# Fitting a nanobody to an ATPase N-terminal domain protein

The starting design is a 121-residue nanobody that rests its three CDR loops and part of its framework against a largely hydrophobic surface. Its target is an ATPase F1/V1/A1 complex alpha/beta subunit N-terminal domain-containing protein from Candidatus Collierbacteria. Every structure and every effect on binding described here is computed, not measured.

Target sequence: MKITGKIIGVVGGVARVKFGQAMPKIYELCEGPNRSLIMVYASHGTSVVDCLILRGRGGLGADEEITATGEIMQVPAGMQLWGE

Starting nanobody: EVQLVESGGGLVQAGGSLRLSCAASGRTFEILLAGWFRQAPGKERTFVARIIWDNGITYYADSVKGRFTISRDNAKNTVYLQMNSLKPEDTAIYYCAALIMGPSGRPNFYWGQGTQVTVSS

In silico complex, binder last:
Amino acid sequence: MKITGKIIGVVGGVARVKFGQAMPKIYELCEGPNRSLIMVYASHGTSVVDCLILRGRGGLGADEEITATGEIMQVPAGMQLWGE
Amino acid sequence: EVQLVESGGGLVQAGGSLRLSCAASGRTFEILLAGWFRQAPGKERTFVARIIWDNGITYYADSVKGRFTISRDNAKNTVYLQMNSLKPEDTAIYYCAALIMGPSGRPNFYWGQGTQVTVSS
Repeated sequence: MKITGKIIGVVGGVARVKFGQAMPKIYELCEGPNRSLIMVYASHGTSVVDCLILRGRGGLGADEEITATGEIMQVPAGMQLWGE
Repeated sequence: EVQLVESGGGLVQAGGSLRLSCAASGRTFEILLAGWFRQAPGKERTFVARIIWDNGITYYADSVKGRFTISRDNAKNTVYLQMNSLKPEDTAIYYCAALIMGPSGRPNFYWGQGTQVTVSS
């Protein structure tokens, strides 16, 4: 089963994504259209995450579908502040 | 395999400036995210600054905002840290780190060896 969500906004290189019943984990990589790549760095409640846009210059906007990849980056000690 | 190599560290008087460089080298790779961390004597490694490679958007630790500037040169696969108005509390080993996509399509984090910055009062 795919874990999918939709972008509800993009500000400053951060995509806010709403997911359904299942949510990606912190530091999970997600893919969007045109091989765009985003990484979850914060969650807000039960259905919304903020993601750093790693690849996707000029291509990501509201209502675009995002799919979690299952690849969770193992962030070394001290790196959990990369996007805060 | 990708390697990160820092340079530019040294001894400087308080109020002075230094510019750190970190060059990535290796076979086919794509830098996704790059940044700087530092480790003061007896402390944990802490975040300093990062830059998202594709869009150039930066983020800084509060302690360095307005004094440090992270930038990158895509043609040279190099990330920089311009450090101005240096204070003794900036004394640390500075580490470059990057999230890099290699030929396997699986990105990994890489670290440099570290470069010492010493700020005397």

Numbering runs sequentially along each chain, not by an antibody scheme. Target residues are labelled as such, and all others belong to the binder.

In CDR1, E30 forms a salt bridge with target R55, and L33 lies against target W82. CDR2 reaches target G12, L52 and G56, while CDR3 covers target M73, V75 and P76 and pairs R106 with target E71. Framework residues F37, F47 and W111 line the target loop around M79.

Each step mutates the running best and is compared with it.

## The CDRs and the hydrophobic face

Problem 1. What do the CDR1 mutations L33F and G35S do to the starting design?

Solution. The ranking is about level, so the start remains the running best. L33 touches target W82, whereas the larger F33 meets target M39 and L54, plausibly an even trade of hydrophobic partners. Position 35 has no steady target contact as either glycine or serine.

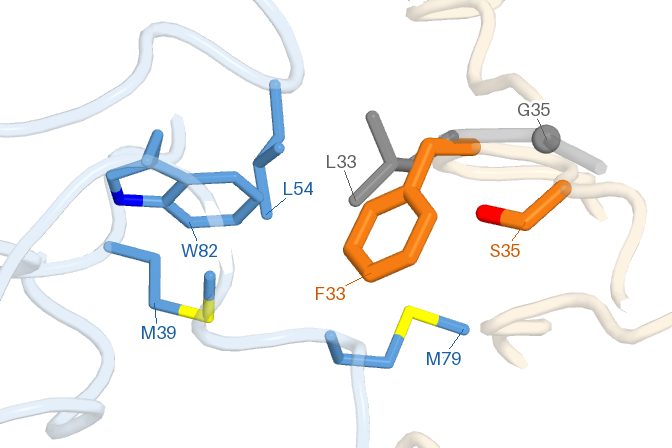
L33F and G35S near target M39, L54, M79 and W82, with old side chains gray, new ones orange and target residues blue. These views use one predicted model apiece and draw its polar contacts as dashes; the discussion ignores those that don't recur across predictions.

Problem 2. How does the design fare with I52L in CDR2 and F109W in CDR3?

Solution. It ranks higher and becomes the running best. Leucine at binder position 52 keeps the contact with target L52 and also reaches target G13. W109 gives up target M73 and V75, retains target P76 and M79, and adds target W82. It also forms a hydrogen bond to the backbone of target Q74, which a phenylalanine side chain cannot offer. Either mutation could account for the gain.

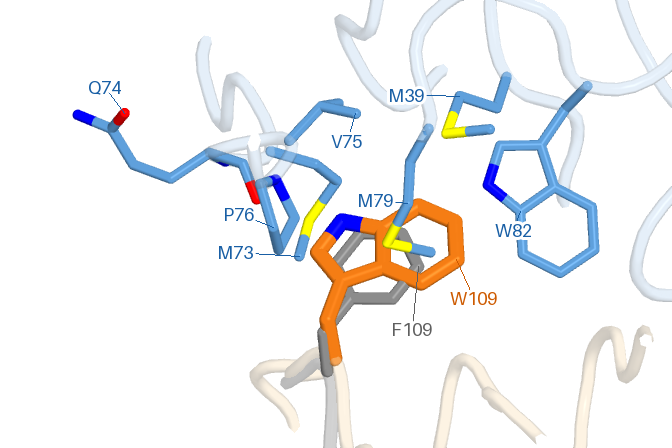
F109W among target M73, Q74, V75, P76, M79 and W82.

Problem 3. What follows from R50Y in CDR2 with M101G in CDR3?

Solution. There is no clear predicted change, and neither mutation is kept. R50 lies against target W82, while Y50 turns to target M79 and L81. L33 and W109 also leave target W82, but new contacts along the same loop may compensate. G101 gives up only methionine's glancing contact with target L37 and R55.

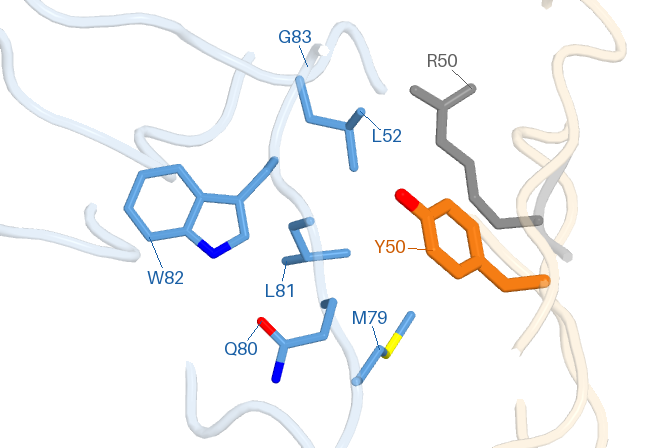
R50Y beside target M79, L81 and W82.

## CDR1 and the target strand around L54

Problem 4. Where do L32I in CDR1 and R106S in CDR3 leave the design?

Solution. It is inferior by the score and is set aside. I32 keeps leucine's contact with target L54 and adds target L52, while the short S106 loses arginine's faint contact with target E71. The binder shifts, and the salt bridge from E30 to target R55 breaks, which may outweigh the added hydrophobic contact.

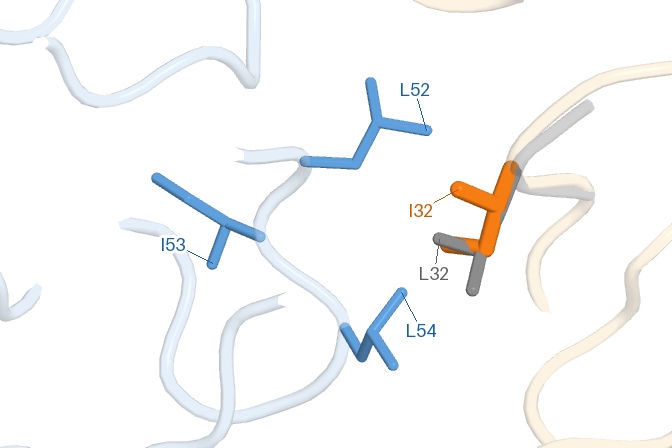
L32I near target L52, I53 and L54, with the old binder overlaid on the new pose.

Problem 5. What happens when L32E is paired with N55Q in CDR2?

Solution. The predicted loss is large, and the running best stands. E32 still touches target L54 and gains a salt bridge with target R55. Position 55 stays marginal, grazing target G56 instead of target G13 and I53. These contacts do not explain the loss, though stripping water from a carboxylate beside a hydrophobic patch may be costly.

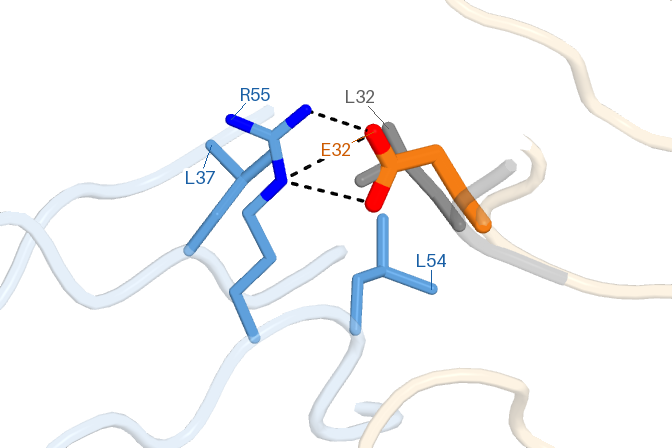
L32E beside target L37, L54 and R55.

Problem 6. How does the interface respond to L32Q and A34W, both in CDR1?

Solution. The modelled interface deteriorates sharply, so both are dropped. Q32 stays on target L54 and hydrogen-bonds to its backbone. A34 lightly touches target W82, but W34 finds no steady partner. The binder moves, and D54 loses target R55 and G56. The bulky indole may disturb the base of CDR1, although its effect is not isolated.

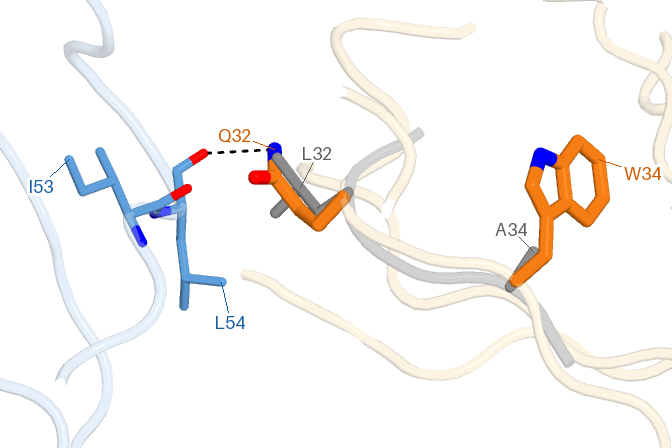
L32Q and A34W with target I53 and L54, the old binder overlaid on the new pose.

## The loop bases and their target neighbours

Problem 7. What is the effect of N55S in CDR2 with A97P at the start of CDR3?

Solution. This design is superior by the score and takes over as the running best. S55 settles against target R57, where asparagine only brushes target G13 and I53. P97 keeps alanine's contact with target W82 and adds target M79, so its compact nonpolar ring seems to suit this loop. Framework R45 also gains target G78 and M79, and R50 hydrogen-bonds to the backbone of target W82. The credit belongs to the pair.

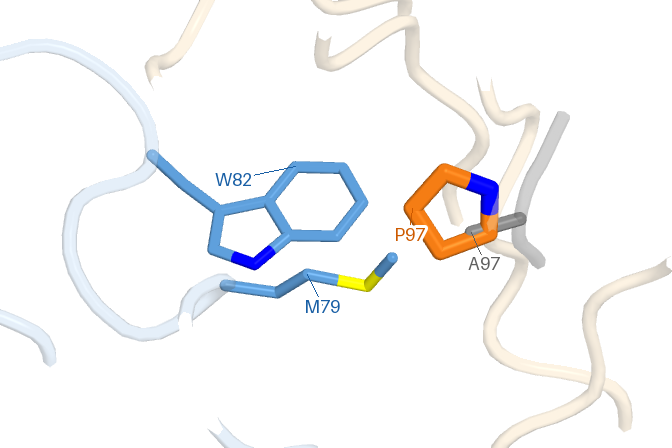
A97P next to target M79 and W82.

Problem 8. How do A34D in CDR1 and D54T in CDR2 compare with the running best?

Solution. They rank far lower and are discarded. D34 hydrogen-bonds to target Y41, and position 54 leaves target R55 and G56 for target V14 and Y41. The binder slides to a different patch, separating E30, L32 and L33 from target R55, L54 and W82, respectively. The new contacts appear to be a poor substitute.

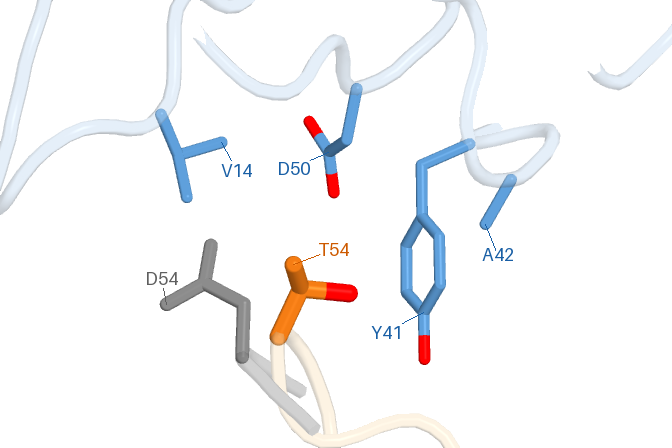
D54T near target V14 and Y41, with the old binder overlaid on the new pose.

Problem 9. What comes of two tryptophans, L32W in CDR1 and L99W in CDR3?

Solution. A large predicted loss rules the pair out. W32 moves from target L54 to target L37. L99 only skims target M39, L54 and M73, whereas W99 presses against these and target L29. Meanwhile, F37 loses target W82 and R45 loses target G78 and M79, suggesting that the added bulk props the framework away from the target loop.

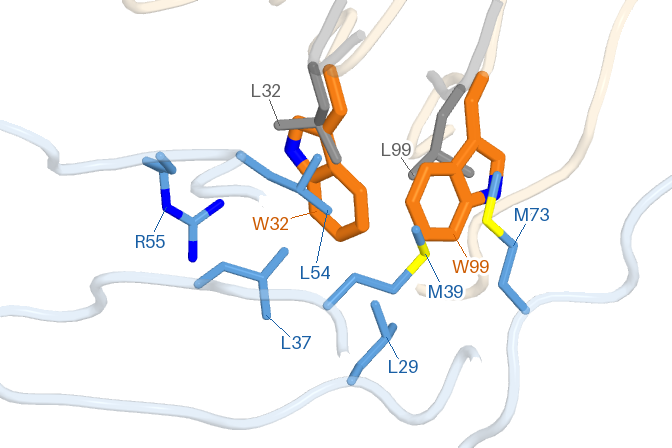
L99W and L32W among target L29, L37, M39, L54 and M73.

## The hydrophobic centre

Problem 10. Where does a design with L33Q in CDR1 and W109Y in CDR3 rank?

Solution. It ranks lower and is not kept. Polar Q33 gives up leucine's contact with target W82 and scarcely reaches target L52. Y109 retains target V75 and P76 and adds target M79, but loses target W82 and the hydrogen bond to target Q74. Both mutations thus withdraw from the same tryptophan, a likely source of the loss.

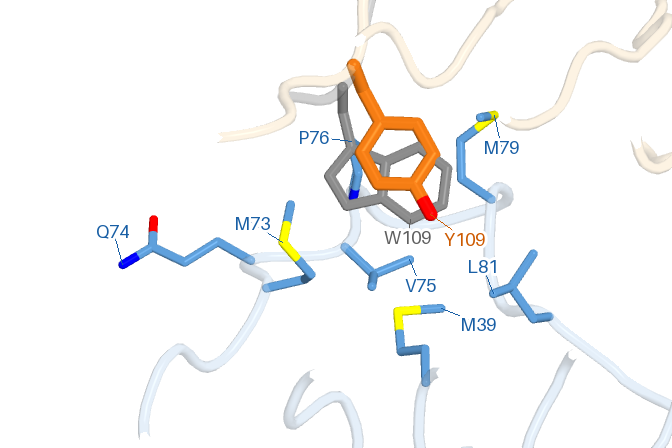
W109Y near target Q74, V75, P76 and M79.

Problem 11. What do I57S and the neighbouring L52T do in the binder's CDR2?

Solution. The modelled interface deteriorates, leaving the running best in place. T52 still meets target L52 but no longer target G13. I57 covers target G12 and G13, while S57 only grazes target G12. Glycines leave the backbone exposed, and longer nonpolar side chains probably cover it better than small hydroxyl-bearing ones.

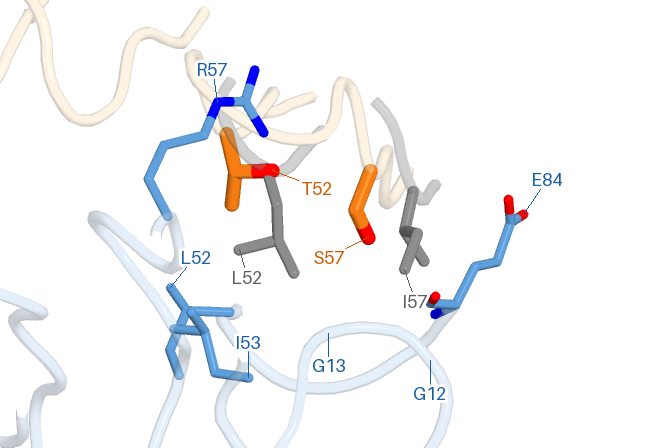
L52T and I57S facing target G12, G13 and L52.

## CDR3 and the rim of the site

Problem 12. What results from L32G in CDR1 together with P107T in CDR3?

Solution. The two designs roughly tie, and the running best is retained. G32 has only a faint contact with target I53 and L54, while T107 touches target L29 and M73 just as proline does. The salt bridge from R106 to target E71 disappears, but L99 gains target M39 and M73 and M101 gains target L37, perhaps balancing the losses.

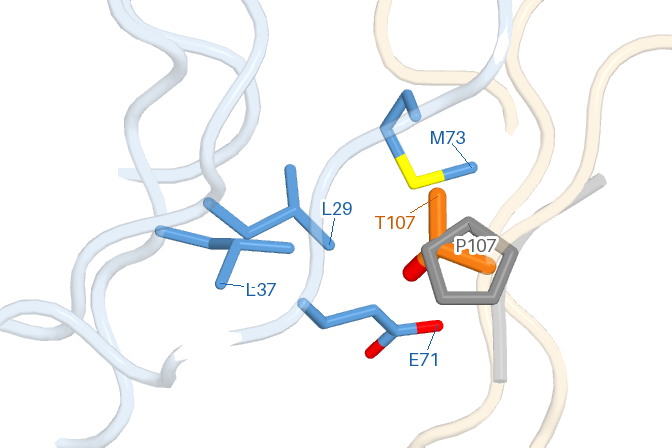
P107T beside target L29, L37, E71 and M73.

Problem 13. What if L32G comes with S55Y in CDR2?

Solution. This pair is inferior by the score and is dropped. G32 again hardly reaches target L54. Y55 keeps serine's contact with target R57 and spreads onto target G13 and I53, but neighbouring D54 loses target R55 and its hydrogen bond to target G56. Since L32G is tolerated in step 12, suspicion falls on the tyrosine, although P107T could be masking a cost there.

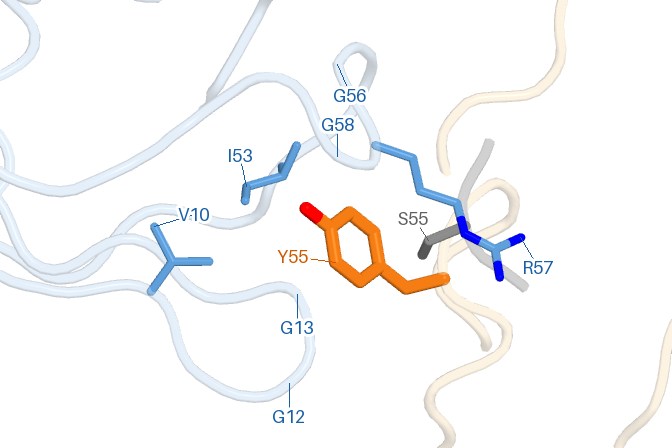
S55Y among target G13, I53, G56 and R57.

Problem 14. How do the CDR3 mutations M101E and W109F affect the ranking?

Solution. They bring a predicted gain and pass into the running best. M101 merely skirts target L37 and R55, whereas E101 forms a salt bridge with that arginine. F109 gives up the hydrogen bond to target Q74, keeps target V75, P76 and W82, and adds target M73. The charge pair is a plausible cause, though not isolated. The return to phenylalanine shows that a design can rank higher without the indole's hydrogen bond.

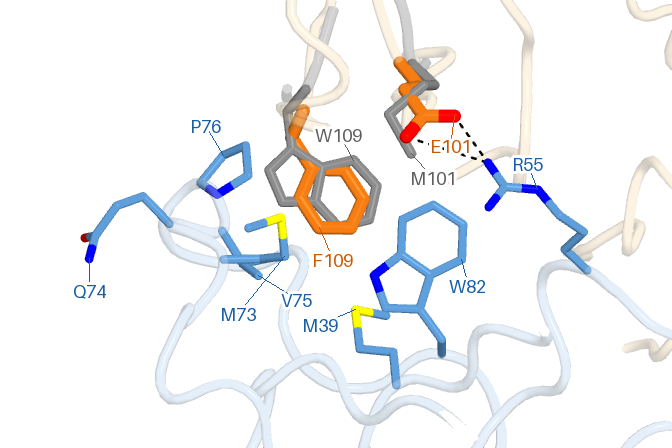
W109F and M101E with target R55, M73, V75, P76 and W82.

## CDR1 and its partners in the other loops

Problem 15. What is the outcome of A34F in CDR1 with S55W in CDR2?

Solution. The design ranks lower and is set aside. S55 has no steady partner in the current running best, while W55 touches target G12, G13, I53 and R57. F34 loses alanine's slight contact with target W82. The binder changes position, and L33 and F37 also come off target W82, so extra contact at the rim seems not to repay losses at the centre.

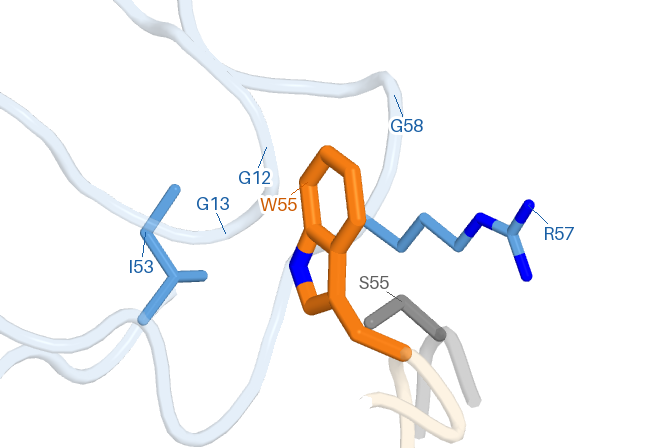
S55W near target G12, G13, I53 and R57, with the old binder overlaid on the new pose.

Problem 16. How does the design respond to L33Y in CDR1 and R106K in CDR3?

Solution. The result is a predicted loss, and neither mutation is kept. L33 now spans target L52 and W82, but Y33 holds only the tryptophan. K106 preserves the positive charge yet loses the salt bridge to target E71, perhaps because lysine lacks arginine's reach and broad hydrogen-bonding head. L32 also parts from target L54.

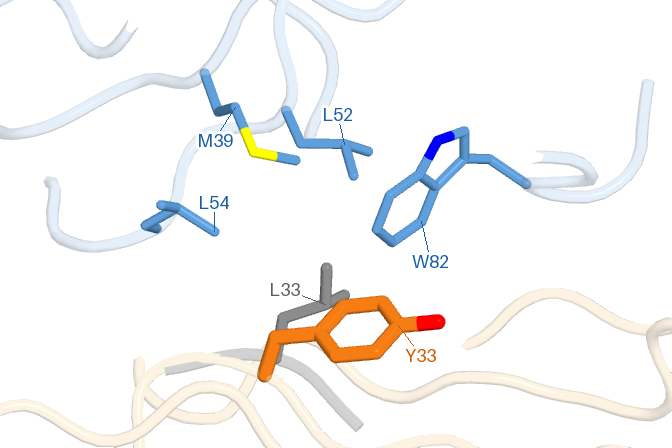
L33Y among target M39, L52, L54 and W82.

Problem 17. What do E30D and L33I do in CDR1?

Solution. The modelled interface deteriorates, and the running best is unchanged. D30, one methylene shorter than glutamate, no longer forms the salt bridge with target R55. I33 keeps target W82 but trades target L52 for target L54, which L99 loses. Length and branching appear to matter even when charge and hydrophobicity are conserved.

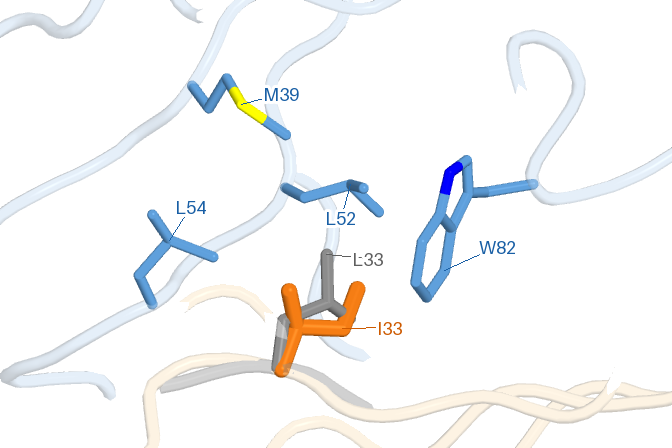
L33I among target M39, L52, L54 and W82.

## The whole interface

The best design overall comes from step 14. It carries I52L, N55S, A97P and M101E, with position 109 back at its original phenylalanine. It ranks far higher than the start, and its interface is predicted with confidence.

Final nanobody: EVQLVESGGGLVQAGGSLRLSCAASGRTFEILLAGWFRQAPGKERTFVARILWDSGITYYADSVKGRFTISRDNAKNTVYLQMNSLKPEDTAIYYCPALIEGPSGRPNFYWGQGTQVTVSS

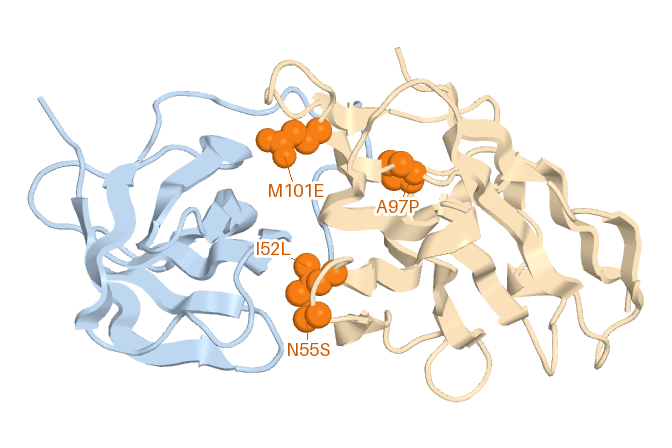
The final complex, with the target pale blue, the binder pale orange and side chains that differ from the start as orange spheres.

## What this target wants

The predictions favor a hydrophobic cradle around target M79 and W82, built from L33, a compact P97 and aromatic rings at 37, 47 and 109. R45 and R50 add hydrogen bonds to the backbone of target A77 and W82, respectively. Medium-sized aliphatic side chains extend this surface, with L32 and L99 on target L54, and binder L52 and I57 over target G13 and G12.

At the rim, the predictions favor complementary charges with enough reach: E30 and E101 for target R55, D54 for target R57, and R106 for target E71.

Because the mutations come in pairs, warnings about single positions are inferences. The predictions favor keeping A34 and S55 small, since every replacement of A34 accompanies a shifted pose and a lower rank, and glutamine, tyrosine and tryptophan at 55 appear only in lower-ranked designs. They also argue against glutamate, glutamine or tryptophan at 32, small polar residues at 52 and 57, and new contacts that come at the price of pulling the binder off target W82.